The target was the Gp6 protein from Clostridia, or possibly a single domain of it. The binding site comprised a helical stretch near its C-terminus and the tail that follows.

Target sequence: MLKELKDKLKVTWNDEDGDLQRSLESGKEYLDGIAGTSLNFETSSFNKELLFEYCRYSYNNAIEYFEENFQRQLIQLQIQNVNLKEEYGENLC

The starting design was a 73-residue minibinder: SDEARKAILRKQLEPNSKEFRENVALRKILKKLLAAGKYSKVITKGLEEILAETKKPVAFYRARGLALRAAIA

The predicted pose of the binder on its target:
């Protein structure tokens, strides 16, 4: 996870690894809160990319703009997880 | 042509169509999320906008139906 984030951010140094790891943890807690459940960030490319964008915004001191810029993706995350958790009989296929 | 478009829309509005069922399920989910009342003004406004769009079958078909199908897959 951390190596992939560093590749996305084009960070080749290790001095910020602690800060980046904390940003990953904060991003996971935030996105779990939006979804209302614990998410898998390794098996879902959608979840992983959204987490990495959270970290990119955090890294660039822009986190206050994240919700506005990703509003639709965050709502998509909510819809996915309500459906999986609560409406087995009304699947949207 | 107009006739082809009307035929597509009529098929999508049939009660047992995939598109109709997706619209019903999406509206249920959106109403549940809004009723929970746990989200920021930014997220709540987005939910309300999408809910309003589900009242227009064409809008559901193009934007929201595709997003919802991706969520199920």

All structures and outcomes were computed, and none was checked by experiment. Each trial altered the working design, meaning the best variant up to that point, and was ranked against it.

Trial 1 made Y39S in the binder's loop, where the tyrosine had grazed target G33, I34 and Q78. The substitution tended to worsen predicted binding. The variant had no reliable pose, and such faint contacts did little to explain why.

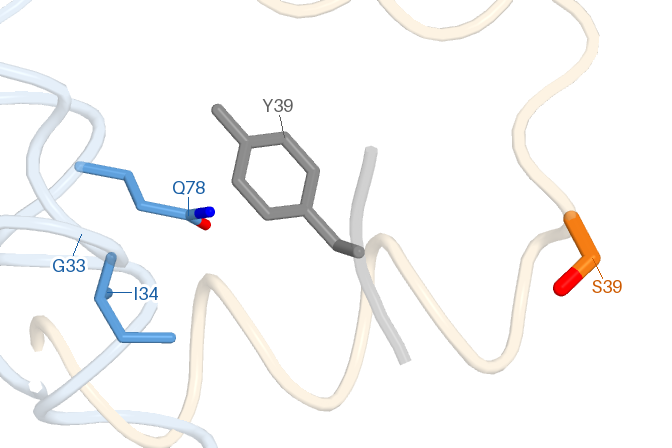
Y39S laid onto the earlier pose, with the old side chain gray, the new one orange and target G33, I34 and Q78 blue. These views use one predicted model apiece and draw its polar contacts as dashes; the discussion ignores those that don't recur across predictions.

Trial 2 made A71S in binder helix 2, at an alanine with no consistent target contact. This seemed not to matter for predicted binding and was not kept. The serine likewise made no steady contact, although the pose shifted and binder L66 came to rest on target I79.

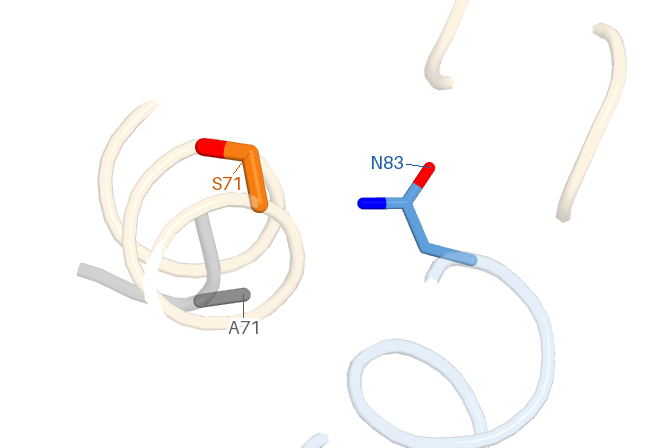
A71S near target N83, with the old binder laid onto the new pose.

Trial 3 made A25R in binder helix 1, at another alanine without a steady partner. The mutant looked like an improvement in the predictions and became the working design. The arginine only brushed target L84, but the pose moved and binder K32 gained a hydrogen bond to the backbone of target N83. The benefit may therefore have come indirectly, through a better seating against the tail.

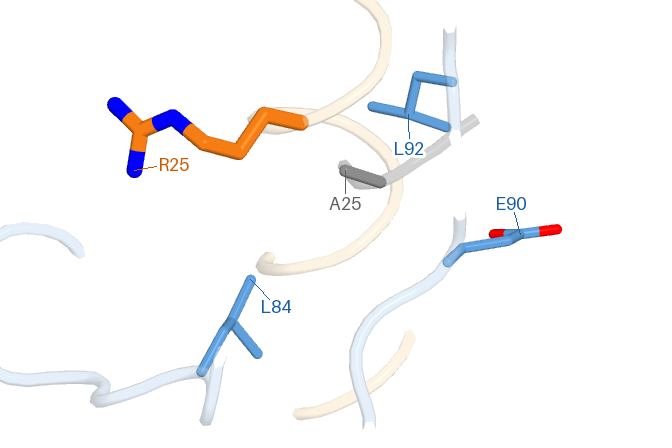
A25R with target L84, E90 and L92.

In trial 4, L26G removed a helix 1 leucine that had rested on target I79. Predicted binding fell sharply, and no dependable pose remained. Glycine offers no side chain to cover an isoleucine and also destabilizes helices, so either effect could have contributed.

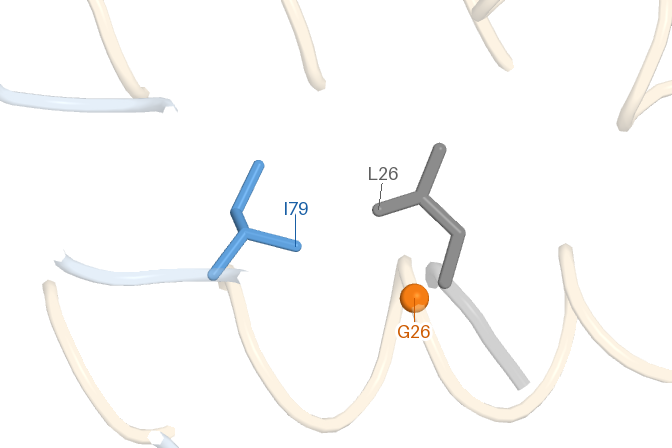
L26G with target I79.

Trial 5 tested L33M in helix 1, where the leucine had lain against target Q78 and V82. The change seemed to hurt modelled binding badly, leaving the binder's placement uncertain. Methionine is also hydrophobic, which suggested that the compact, branched shape of leucine mattered here.

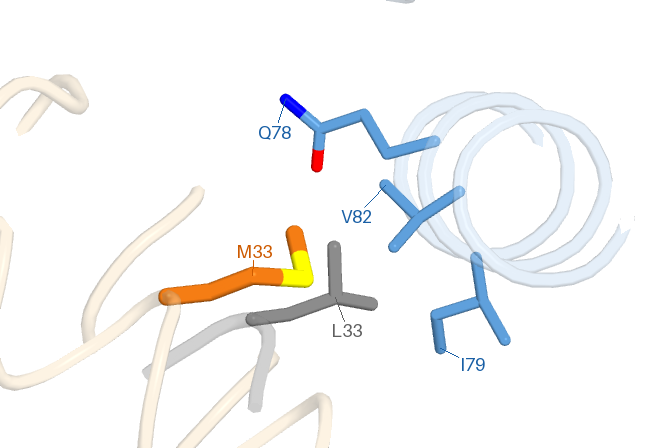
L33M with target Q78, I79 and V82.

Trial 6 made I43F at a helix 2 isoleucine in contact with target E67 and L74. The mutant looked like a large step backward in the predictions and could not be placed reliably. The rigid aromatic ring was probably too bulky for the space.

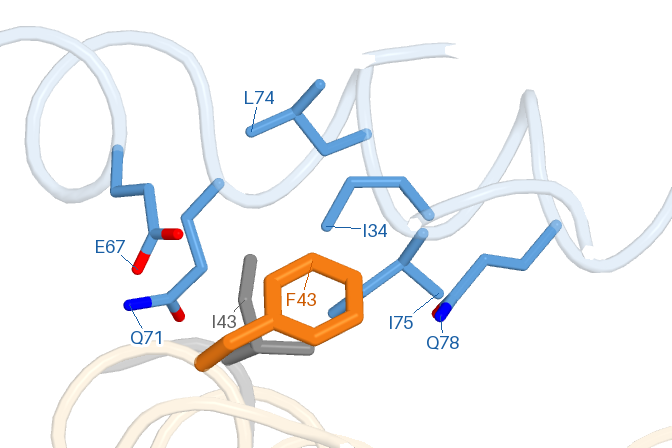
I43F among target I34, E67, Q71, L74, I75 and Q78.

In trial 7, S40H replaced the loop serine that had hydrogen-bonded to target E67. Computed binding worsened greatly, and no convincing pose emerged. Histidine can also donate a hydrogen bond, but its ring may not have fitted where a small hydroxyl had reached the carboxylate.

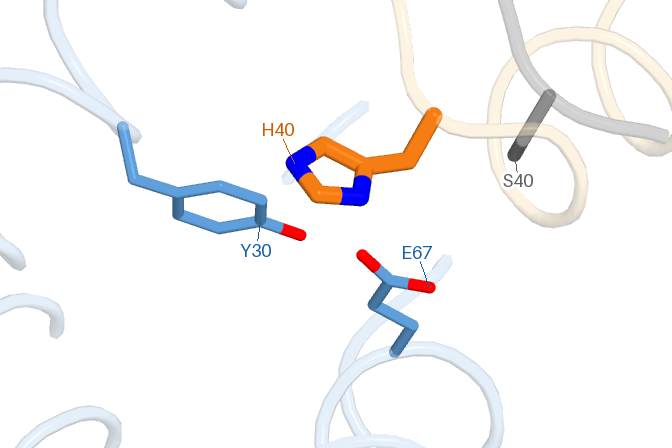
S40H with target Y30 and E67.

Trial 8 combined R25G in helix 1 with E53K in helix 2. The arginine had brushed target L84, and the glutamate had formed a salt bridge with target R72. The pair seemed to harm predicted binding severely, with no trustworthy pose. Lysine may have repelled R72 and glycine may have loosened the helix, but their effects could not be separated.

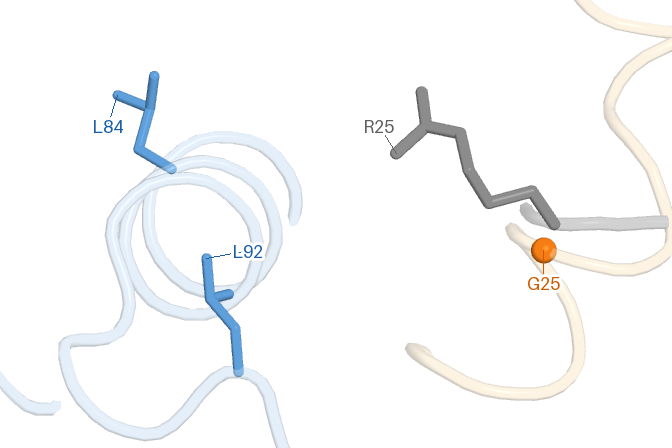
R25G with target L84 and L92.

Trial 9 paired K28N in helix 1 with I50M in helix 2. The lysine had leaned on target L84, and the isoleucine on target R72 and I75. The mutant looked like an improvement in predicted binding, and both substitutions joined A25R in the working design. Binder N28 only skimmed L84, whereas M50 kept the isoleucine's partners. Flexible methionine may have fitted them more closely, but the contacts showed no clear gain and neither change was tested alone.

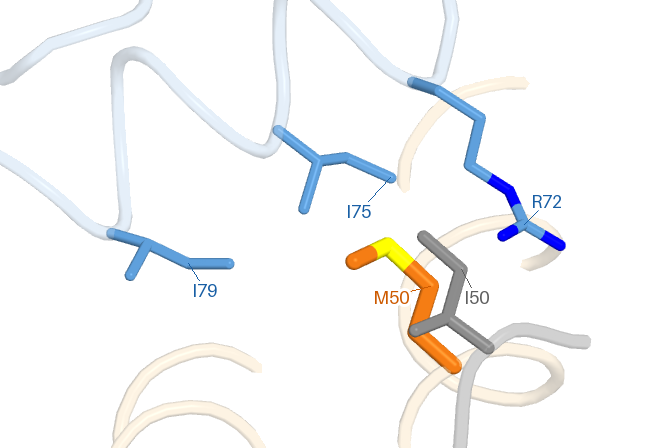
I50M with target R72, I75 and I79.

Trial 10 made K32R in helix 1 and S40T in the loop. The lysine had lain across target V82 and L84, and the serine had hydrogen-bonded to target E67. Together they tended to leave predicted binding alone, and neither was kept. Binder R32 traded its packing for a salt bridge with target E86, while T40 preserved the hydrogen bond and also pressed against E67. Binder F20 and R62 lost contact with target C93, so gains and losses may have cancelled.

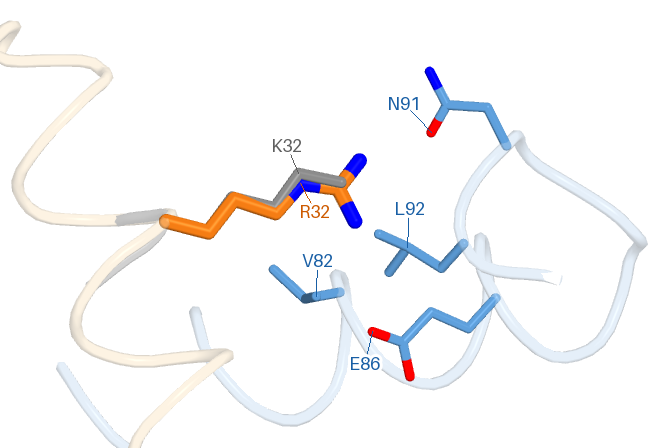
K32R with target V82, E86, N91 and L92, the old binder laid onto the new pose.

Trial 11 applied Y39S to the current working design, in which the loop tyrosine sat against target Q78. The substitution seemed to help predicted binding and was carried forward. The serine hydrogen-bonded to Q78, plausibly a better match for its polar amide. Because the same change had ranked worse in trial 1, the intervening substitutions may have positioned the loop so that a short side chain could reach.

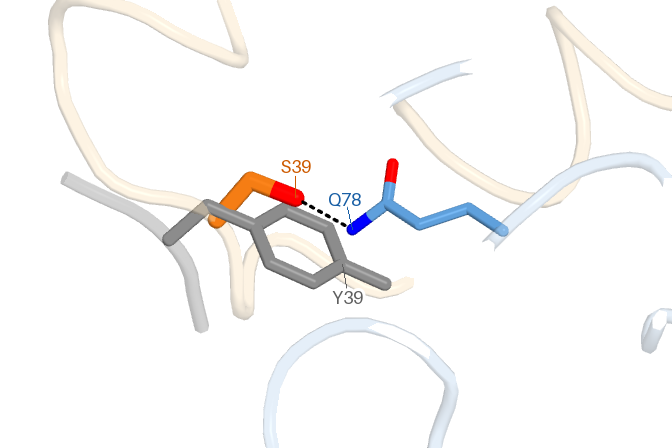
Y39S with target Q78.

Trial 12 made R25V in helix 1, where the arginine by then rested on target Y88. The mutant looked like a major setback in the predictions. Valine found no steady partner and the pose shifted, separating binder F20 and R27 from target E90 and breaking the hydrogen bond from binder K32 to target N83. Valine was probably too short to support the tail as arginine had.

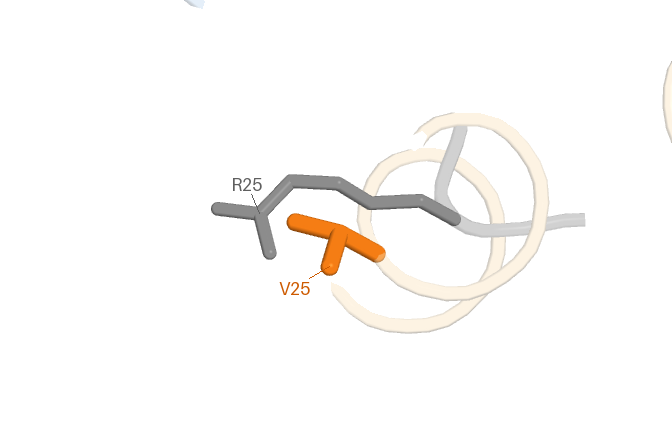
R25V, with the old binder laid onto the new pose and no target residue close enough to draw.

In trial 13, V24K replaced the neighboring helix 1 valine, which had also touched target Y88. Modelled binding became far worse. The lysine made no lasting contact, and in the altered pose binder F20 and R27 left target E90 and binder I29 left target L84. A new salt bridge between binder K32 and target E86 did not compensate. The tyrosine ring apparently favored a compact, nonpolar neighbor at this position.

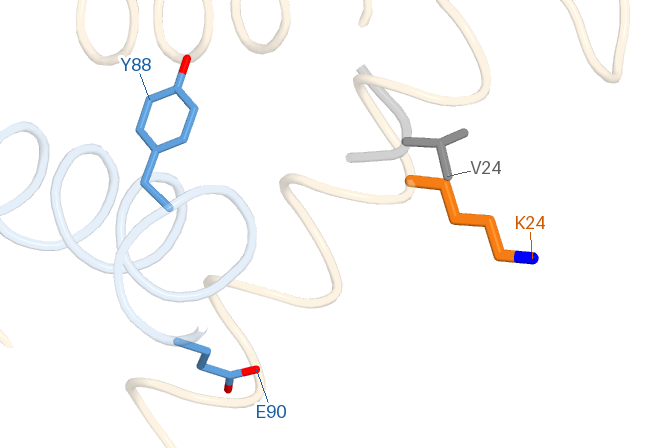
V24K with target Y88 and E90.

Trial 14 combined R62N and R69W in helix 2. Binder R62 had formed a salt bridge with target E90 and touched target C93, whose backbone had accepted a hydrogen bond from binder R69. The pair seemed to damage predicted binding heavily, and the pose became uncertain. Removing both positive charges probably released the acidic tail, although the share of each was unknown.

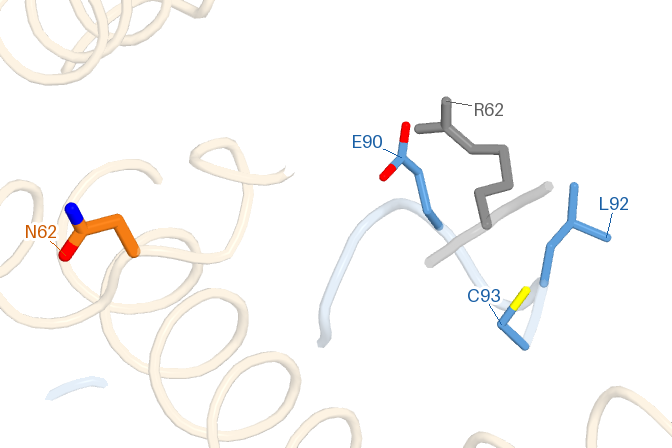
R62N laid onto the earlier pose, with target E90, L92 and C93.

Trial 15 made R25L and R27I in helix 1. The first arginine had contacted target Y88, and the second had formed a salt bridge with target E90. The mutant looked much poorer in the predictions. Binder L25 had no steady contact and I27 merely grazed target L84. As the pose moved, binder F20, L33 and I43 parted from target E90, V82 and E67, respectively. Lost reach, lost charge or both could have been responsible.

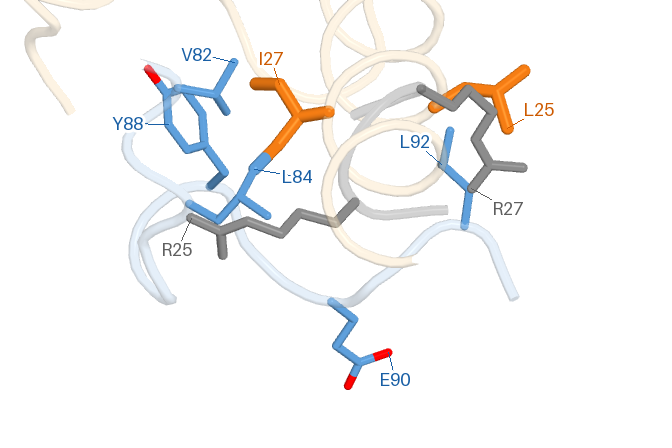
R25L and R27I with target V82, L84, Y88, E90 and L92.

Trial 16 tested Y61K in helix 2, where the tyrosine had made only glancing contact with target C93. Predicted binding dropped steeply, with no reliable pose. So light a contact did not explain the loss, though the ring may have supported the binder's own fold.

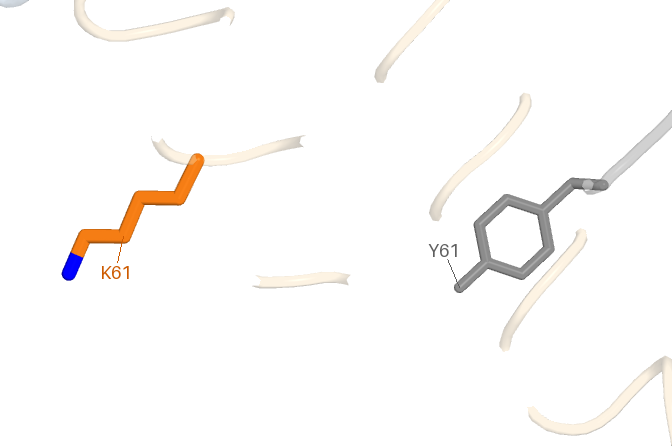
Y61K laid onto the earlier pose, with no target residue close enough to draw.

The best design overall was that of trial 11, carrying A25R, K28N, Y39S and I50M. It ranked far above the start, and its interface was predicted with confidence.

Final sequence: SDEARKAILRKQLEPNSKEFRENVRLRNILKKLLAAGKSSKVITKGLEEMLAETKKPVAFYRARGLALRAAIA

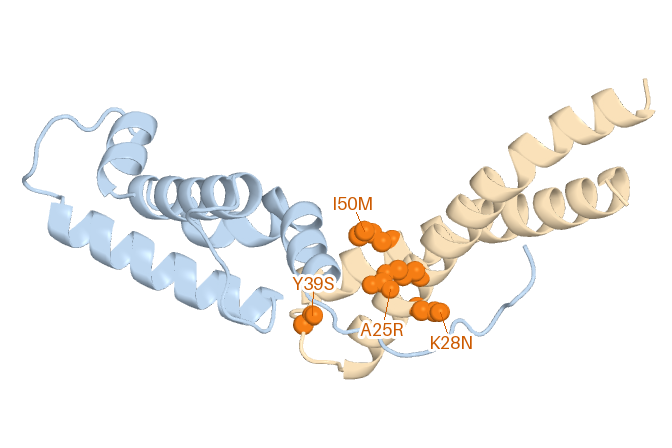
The final complex, with the target pale blue, the binder pale orange and side chains that differ from the start as orange spheres.

Overall, the predictions favored an aliphatic core in which binder L26, I29, L30, L33, I43, L47 and M50 covered target L74, I75, I79 and V82. In the binder's loop they favored small hydroxyl side chains, with S40 bonding to target E67 and, once the other substitutions were present, S39 bonding to target Q78. Complementary charges bordered the core, with binder E49 and E53 facing target R72, and binder R27 and R62 facing target E90. The tail was further held by the binder's compact V24 and long R25 against target Y88, by binder F20 against target E90 and C93, and by hydrogen bonds from binder S17, K32 and R69 to the target backbone.

The predictions disfavored removing or reshaping core side chains at binder positions 26, 33 and 43, and placing histidine at 40, lysine at 24 or 61, or a short side chain at 25. Reversing the charge at 53 and replacing the arginines at 27, 62 and 69 also appeared best avoided, although those changes were tested only in pairs.